# Computed Substitutions in a Three-Helix Minibinder Against Lachrymatory-Factor Synthase

The target is lachrymatory-factor synthase from the fabids; the sequence may be one domain of the protein.

Target sequence: MAEDQIPKSKWEGKTSADLEGSSAGQVWPLLADFCSIHKWFPDIATCYQVDGVPGQPGLIRYCARAPIDNDESTIKWAKEKLLSLDPIQRCLSYEIIESNLGFKSYVAVMQVVPINGGDGSIGCKIEWSFVCDPIEGWGLNDFRSYLDSSLQLMAEKMMEHTLLSTTG

Starting binder sequence: MSAEERERRSLRLQLRVQILLYFFPGEGEPSKESAEELARRVIEKYGGSLEEEEAFEVFEEVLEEVERERRQ

Predicted complex (target, then binder):
């Protein structure tokens, strides 16, 4: 008898942000400090280590947004586990192991790639990719747009930081 | 890009993120705040030196963009 089950679709996507004037060597340490992502990523109010060892696979961070109108029931959060960290390739991967955001089987990769501009400028690019099961309540394109917009904001904040550090 | 243009771009990105999250609350209850309450909160935090009318126009533009994309 023929199999009549339809295979589940996976969601996947990739986005990037350019950081003109910020080298990969300046940006990678900011991203690699896994439990400090709230300094850069928009709307994460709280981030701290809940298990594991900094710099090593198995490290788990808790990330949470601020409550709306001081209503703690509105807090959106995720626990994220570092799967790999490669300081030579400037690449890390992580998964969401628990959240109240509807994630299922979410794995992501972030990499900082040097960019050698034709005008001699120094810069880099952050590439962010993911694979997951469909997230209830989202459209794929809406989710991709959220990741892209968030990455652009993070890149802007990192550039502000590195500019102040290099001009001071 | 001027300082005002940078502020407008940054506000646009912040509003886009927040509006997308507003429509996609995850496993919890939907937001109890209205879209206008969301806009006020975001503009207060991220509006910088933009005039309130201009900042609210940015919100309406972004909201329309997201709603249009959602119909796709």
């Amino acid at each position: 008898m023929a199999e009549d089950q339809i295979p589940k679709s996976k969601w996947e996507g990739k986005t990037s942000a350019d950081l003109e004037g910020s080298s990969a060597g300046q940006v990678w340490p900011l991203l690699a400090d896994f439990c400090s992502i709230h300094k850069w990523f928009p709307d994460i109010a709280t981030c701290y280590q809940v298990d594991g060892v900094p710099g090593q696979p198995g490290l788990i961070r808790y990330c949470a947004r601020a409550p709306i109108d001081n209503d703690e029931s509105t807090i959106k959060w995720a626990k994220e586990k570092l799967l790999s960290l490669d300081p030579i390739q400037r690449c890390l991967s992580y998964e969401i192991i628990e959240s109240n955001l509807g994630f299922k089987s979410y794995v992501a990769v972030m990499q900082v790639v040097p960019i050698n501009g034709g005008d001699g400028s120094i810069g880099c690019k952050i590439e962010w990719s993911f694979v997951c099961d469909p997230i209830e309540g989202w459209g794929l394109n809406d989710f991709r747009s959220y990741l892209d917009s968030s990455l652009q904001l993070m890149a802007e904040k990192m550039m502000e930081h590195t500019l102040l550090s290099t001009t001071g | 890009m001027s300082a005002e243009e940078r502020e407008r771009r940054s506000l646009r990105l912040q509003l886009r993120v927040q509006i997308l999250l507003y429509f996609f609350p995850g496993e919890g209850e939907p937001s109890k705040e209205s879209a206008e309450e969301l806009a006020r909160r975001v503009i207060e935090k991220y509006g910088g030196s933009l005039e309130e009318e201009e900042a609210f126009e940015v919100f309406e533009e972004v909201l329309e963009e997201v709603e249009r994309e959602r119909r796709q």

All structures here are computer predictions, and every binding outcome is an estimate drawn from predicted interfaces, not a laboratory measurement.

## The loop after helix 1

Trial 1 makes the substitution proline 25 to alanine, in the binder's loop between helices 1 and 2. The result is less likely to bind than the starting design, by the model, so the start remains the incumbent. Pro25 makes a hydrogen bond through its backbone to target Lys76. Ala25 loses that bond and packs against target Trp138 instead. Elsewhere, binder Arg16 gains a hydrogen bond to target Ser149, while binder Leu20 loses its packing on target Asp142. These changes point in both directions, and the contacts alone do not settle why the design falls behind.

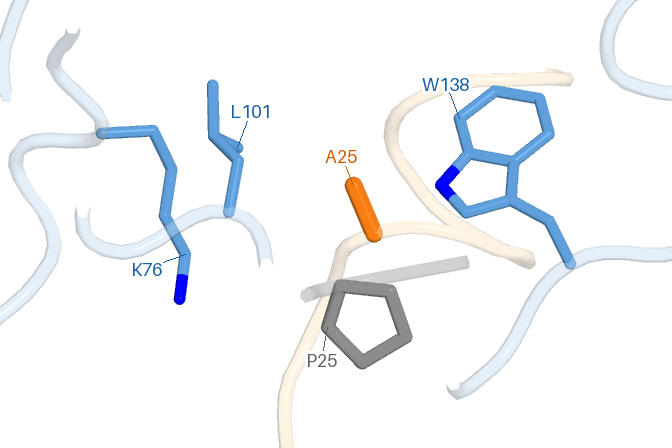
Proline 25 to alanine, with the old side chain in gray, the new one in orange, and target residues Lys76, Leu101 and Trp138 in blue. Only one of the repeated predictions is pictured each time, with dashes for its possible hydrogen bonds; only those that persist from model to model count as bonds in the text.

Trial 2 turns to the neighboring loop position, with phenylalanine 24 to proline. By the model, this design is more likely to bind than the incumbent, and it is carried forward. Phe24 packs on target Gly137, Trp138 and Asp142, whereas Pro24 makes only slight contact with Gly137. Pro25 now packs on Asp142, but binder Leu21 loses its contact with target Tyr146. The contacts do not explain a gain that comes with less packing at the substituted position. At most, they suggest that a large aromatic side chain is not needed here.

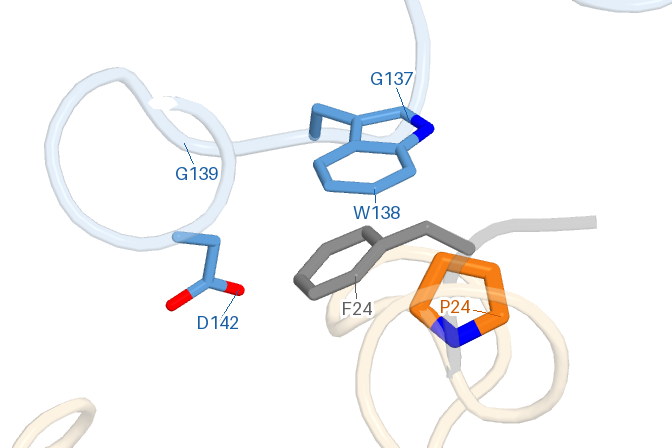
Phenylalanine 24 to proline, with target residues Gly137, Trp138, Gly139 and Asp142.

Trial 3 combines proline 25 to glutamate, in the loop, with arginine 70 to asparagine, near the end of helix 3. The pair is much less likely to bind, by the model, and the incumbent stays. Before the change, Pro25 packs on target Asp142 and Arg70 forms a salt bridge with the same residue. Neither Glu25 nor Asn70 keeps a steady contact with the target. The whole binder also shifts: Leu13 gives up Ser149, Gln152 and Leu153 for Ser145, while Arg16 takes up a salt bridge with Asp142. A plausible reason is charge, since the pair removes a positive side chain and adds a negative one near an acidic target residue. The trial cannot divide the loss between the two substitutions.

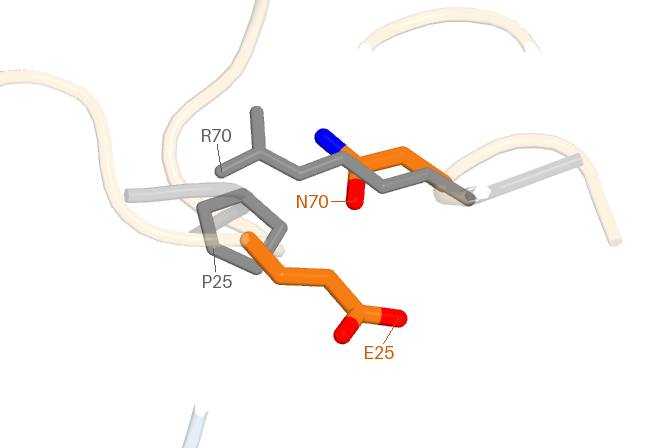
Proline 25 to glutamate and arginine 70 to asparagine, with the old binder laid onto the new pose; no target residue is close enough to be drawn.

## Around target Pro42 and Asp142

Trial 4 pairs glutamine 14 to methionine, on helix 1, with tyrosine 46 to leucine, on helix 2. Together they give a design more likely to bind, by the model, and it becomes the incumbent. Gln14 packs on target Leu153; Met14 keeps that contact and adds Pro42. Tyr46 sits at the margin of Pro42 and Asp43, and Leu46 is just as marginal, now beside Lys157. Arg16 gains a hydrogen bond to Ser149 and packs on it, and binder Lys45 gains a hydrogen bond to the backbone of Pro42, though Pro25 loses Asp142. Methionine's nonpolar side chain plausibly suits Pro42 and Leu153, but the gain belongs to the pair.

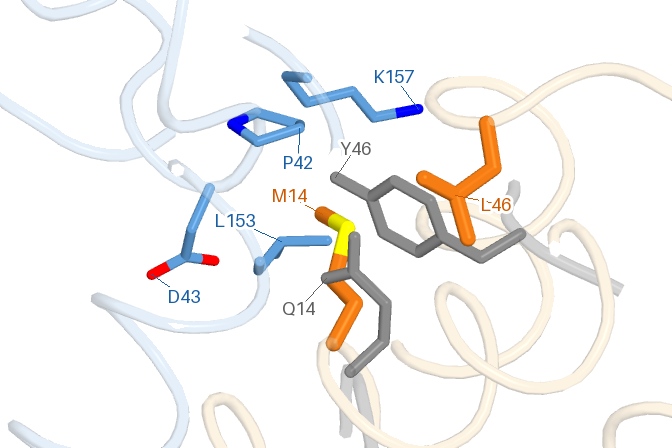
Glutamine 14 to methionine and tyrosine 46 to leucine, with target residues Pro42, Asp43, Leu153 and Lys157.

Trial 5 joins leucine 46 to proline, on helix 2, with arginine 70 to lysine, on helix 3. The outcome is a large step down: the design is much less likely to bind, by the model, and the incumbent is kept. Leu46 has only a marginal contact with target Lys157, and Pro46 has none that lasts. Arg70 packs on Asp142 and forms a salt bridge with it, while Lys70 is left with slight contact. New hydrogen bonds from binder Ser10 to Glu156 and from Tyr22 to the backbone of Ala66 do not rescue the design. Lysine keeps the positive charge but not the salt bridge, so losing that pairing may contribute. The share due to proline 46 remains unknown.

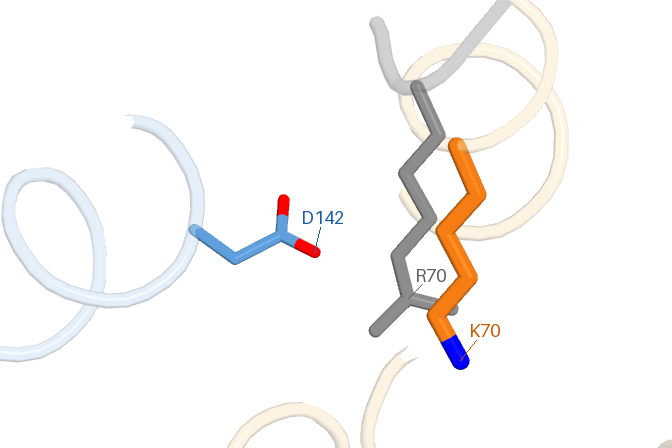
Arginine 70 to lysine, with target residue Asp142.

Trial 6 returns methionine 14 to glutamine and changes glutamine 18 to asparagine, both on helix 1. This version is less likely to bind than the incumbent, by the model, and is set aside. Gln14 holds on to Leu153 but loses Pro42. Gln18 has a hydrogen bond to target Asp43, which Asn18 does not make, and neighboring Val17 also loses its packing on Asp43. Asparagine's shorter side chain may be what costs the bond. The result is consistent with methionine 14 being useful, without isolating it.

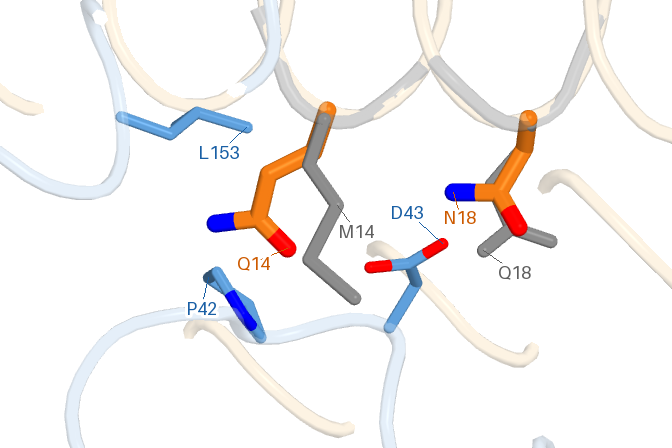
Methionine 14 to glutamine and glutamine 18 to asparagine, with target residues Pro42, Asp43 and Leu153.

## Leucines 13, 20 and 21 on helix 1

Trial 7 is a single substitution, leucine 13 to lysine. By the model, the design becomes much less likely to bind, and the incumbent stands. Leu13 packs on target Ser149, Gln152 and Leu153; Lys13 has no steady contact with the target. The damage spreads along the helix, where Arg9 loses its salt bridge with Glu156, Met14 loses Pro42 and Arg16 loses its hydrogen bond to Ser149. The likely cause is the replacement of a nonpolar side chain by a charged one at a packed position.

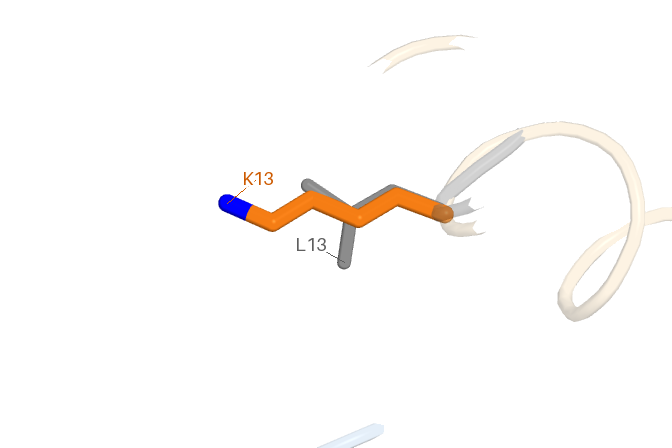
Leucine 13 to lysine, with the old binder laid onto the new pose; no target residue is close enough to be drawn.

Trial 8 changes leucine 21 to alanine, farther along the same helix. The model rates the design less likely to bind, so it is not carried forward. Leu21 packs on target Arg65 and Lys76, against the carbon-rich parts of two charged side chains. Ala21 reaches neither and packs on Tyr146 instead, while neighboring Tyr22 loses Lys76. Alanine's smaller size is a reasonable explanation for the lost packing.

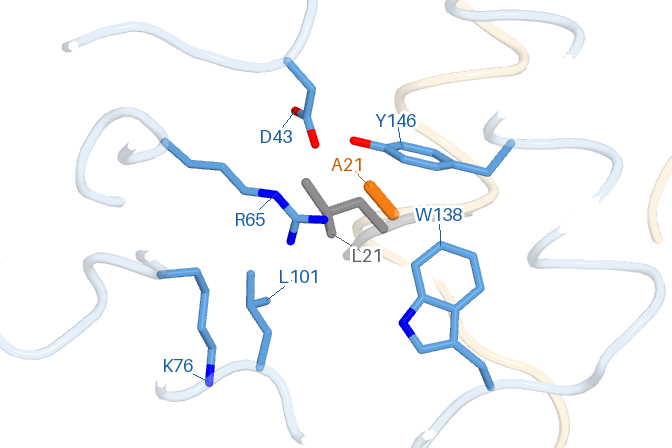
Leucine 21 to alanine, with target residues Asp43, Arg65, Lys76, Leu101, Trp138 and Tyr146.

Trial 9 tests the same position with leucine 21 to isoleucine. Again the design is less likely to bind than the incumbent, by the model. Ile21 keeps Lys76 and adds Leu101, Trp138 and Tyr146, but loses Arg65. Leu13 also loses Gln152, and Arg16 no longer packs on Ser149. Isoleucine is as large and as nonpolar as leucine, so neither property accounts for the result. Lost packing on Arg65 is common to both variants here and may matter, although the longer contact list gives no clear explanation.

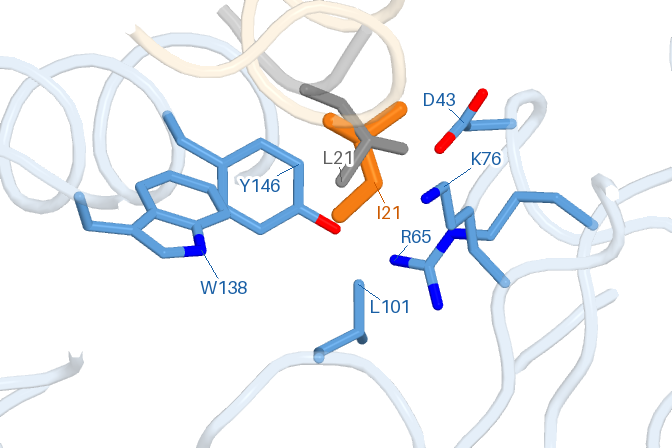
Leucine 21 to isoleucine, with target residues Asp43, Arg65, Lys76, Leu101, Trp138 and Tyr146.

Trial 10 revisits leucine 13 to lysine, now together with tyrosine 22 to leucine. The pair is much less likely to bind, by the model, and the incumbent remains. This time Lys13 does find a partner, packing on target Glu156 and forming a salt bridge with it, but Leu13's contacts with Ser149, Gln152 and Leu153 are gone. Leu22 keeps Lys76 and loses Ile68. Gln18 also loses its hydrogen bond to Asp43. The new charge pair apparently does not make up for the lost nonpolar packing. Lysine 13 alone brings a large loss in trial 7, so the effect of leucine 22 cannot be read from this pair.

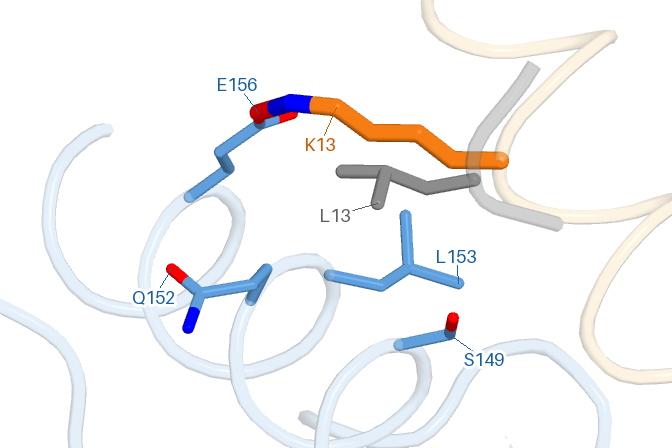
Leucine 13 to lysine, with target residues Ser149, Gln152, Leu153 and Glu156.

Trial 11 substitutes leucine 20 to arginine. The design is less likely to bind, by the model, and is not adopted. Leu20 packs on Asp142, Ser145 and Tyr146. Arg20 keeps all three, adds Trp138, and forms both a salt bridge with Asp142 and a hydrogen bond to its backbone. Its own contacts therefore look richer, and do not explain the decline. Nearby, however, Arg16 loses both its hydrogen bond to Ser149 and its packing there. One possible reason is that a polar, charged side chain suits this packed position less well than leucine.

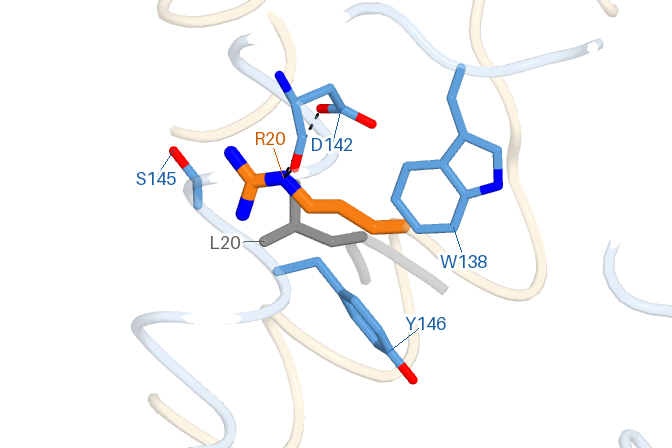
Leucine 20 to arginine, with target residues Trp138, Asp142, Ser145 and Tyr146.

Trial 12 puts a small polar residue at the same site: leucine 20 to serine. Here the loss is large, with the design much less likely to bind, by the model. Ser20 packs on Trp138 and Tyr146 but gives up Asp142 and Ser145. Arg16 again loses its contacts with Ser149, and Arg70 no longer packs on Asp142. Serine is both smaller and more polar than leucine, which plausibly weakens the packing.

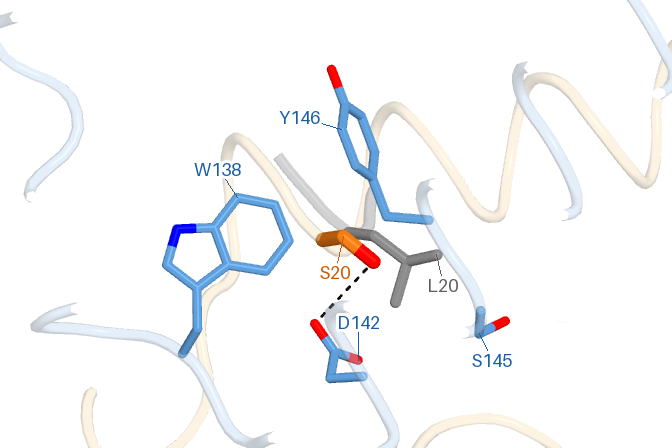
Leucine 20 to serine, with target residues Trp138, Asp142, Ser145 and Tyr146.

## Arg16 and the target-facing side of helix 2

Trial 13 combines arginine 16 to methionine, on helix 1, with valine 58 to isoleucine, on helix 3. By the model, the design is about as likely to bind as the incumbent, which is retained. Arg16 has hydrogen bonds to Ser145 and Ser149 and packs on Ser149; Met16 keeps only the packing. Position 58 has no steady target contact before or after. Nonpolar packing may offset the lost hydrogen bonds, although an indirect effect of isoleucine 58 cannot be excluded.

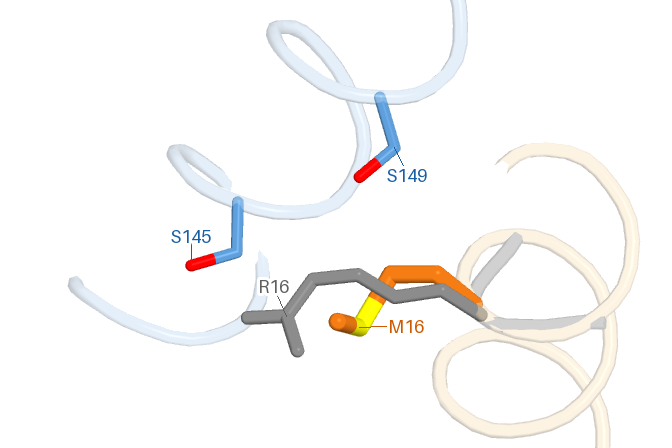
Arginine 16 to methionine, with target residues Ser145 and Ser149.

Trial 14 changes lysine 45 to glutamate, on helix 2, and arginine 70 to tyrosine, on helix 3. The pair is much less likely to bind, by the model, and goes no further. Lys45 packs on Pro42 and has a hydrogen bond to its backbone, while Arg70 packs on and forms a salt bridge with Asp142. Both new side chains lack steady target contacts, and Leu20 loses Asp142 as well. The loss of two positive charges is a plausible cause, but the contributions are not separable.

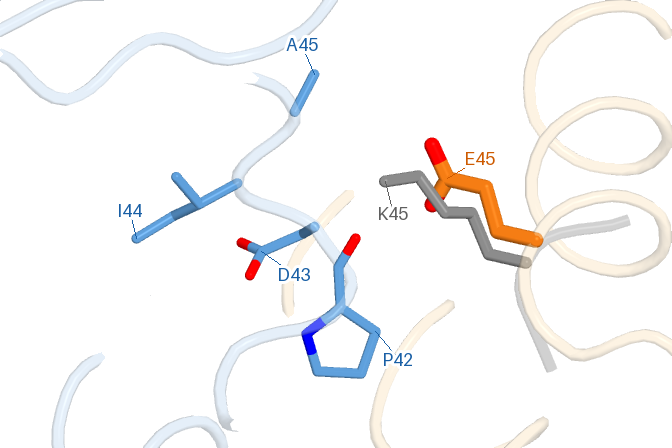
Lysine 45 to glutamate, with target residues Pro42, Asp43, Ile44 and Ala45.

Trial 15 brings together valine 17 to threonine, on helix 1, and glutamate 37 to tyrosine, on helix 2. The model finds this design more likely to bind, and it becomes the incumbent. Thr17 keeps Val17's packing on Tyr146, Ser149 and Ser150 but loses Asp43. Glu37 sits close to target Asp69, a like charge. Tyr37 instead packs on Ile68 and Asp69 and forms a hydrogen bond to the backbone of Asp69. Lys45 loses its hydrogen bond to Pro42. Relief of the repulsion between two acids is a likely contributor, though the trial credits only the pair.

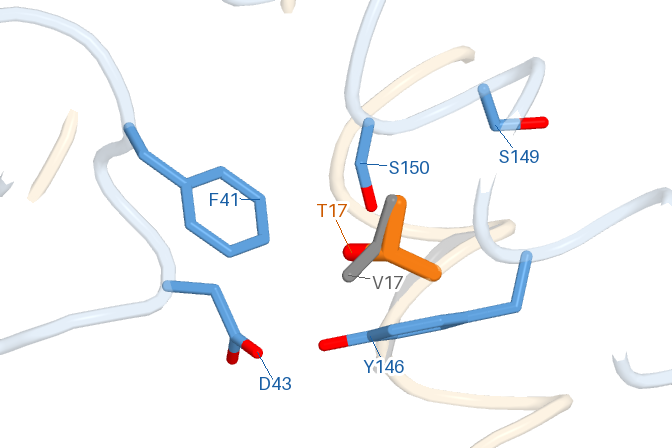
Valine 17 to threonine, with target residues Phe41, Asp43, Tyr146, Ser149 and Ser150.

Trial 16 makes one substitution on helix 2, lysine 45 to tyrosine. It leaves the design less likely to bind, by the model, so the incumbent is unchanged. Tyr45 still packs on Pro42, as Lys45 does. Arg9 gains packing on Glu156, but Arg41 loses its hydrogen bond to the backbone of Ala66. The loss of lysine's positive charge may matter, as it could in trial 14, but the contacts show no direct partner for that charge.

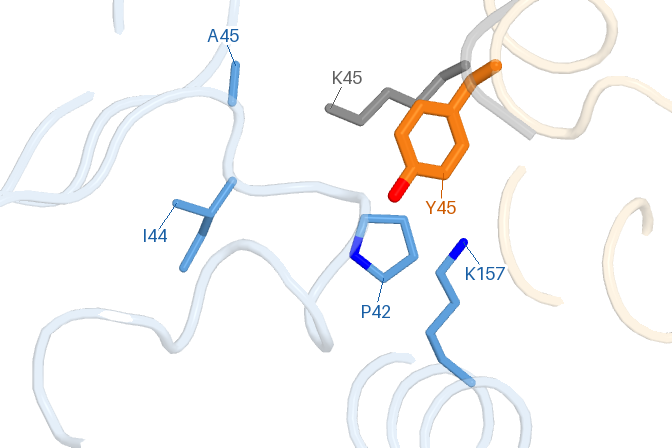
Lysine 45 to tyrosine, with target residues Pro42, Ile44, Ala45 and Lys157.

## The final complex

The best design overall is the one from trial 15. It carries proline 24, methionine 14, leucine 46, threonine 17 and tyrosine 37, and is much more likely to bind than the starting design, by the model.

Final binder sequence: MSAEERERRSLRLMLRTQILLYFPPGEGEPSKESAEYLARRVIEKLGGSLEEEEAFEVFEEVLEEVERERRQ

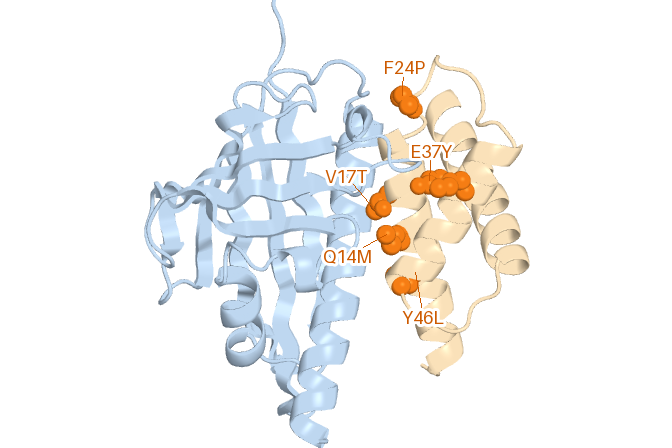
The whole final complex, with the target in pale blue, the binder in pale orange, and the side chains that differ from the start as orange spheres.

## What this target wants from a binder

The predictions favor a helix 1 that presents nonpolar side chains to the target. Leucine is preferred at 13, 20 and 21: lysine at 13 brings a large predicted loss even when it finds Glu156, and both polar replacements at 20 do worse. At 21, alanine and isoleucine both fall short, so bulk alone is not enough. Methionine at 14 and threonine at 17 belong to improved designs, but neither is tested alone. Glutamine 18 may help through Asp43, again without isolated proof. Arginine 16 appears replaceable by methionine, with the caveat of a second change.

In the loop, proline is favored over phenylalanine at 24. Proline is also the better choice at 25, where alanine alone does worse.

On helix 2, the predictions favor lysine at 45 near Pro42; tyrosine does worse alone, and glutamate does much worse in a pair. Tyrosine at 37 is promising beside Ile68 and Asp69, where an acid would face a like charge. On helix 3, arginine 70 pairs with Asp142. Every design that replaces it is predicted to do much worse, but always with another substitution present, so its importance is probable rather than shown. The main things to avoid are polar or charged replacements for the helix 1 leucines and added negative charge near the target's acidic residues.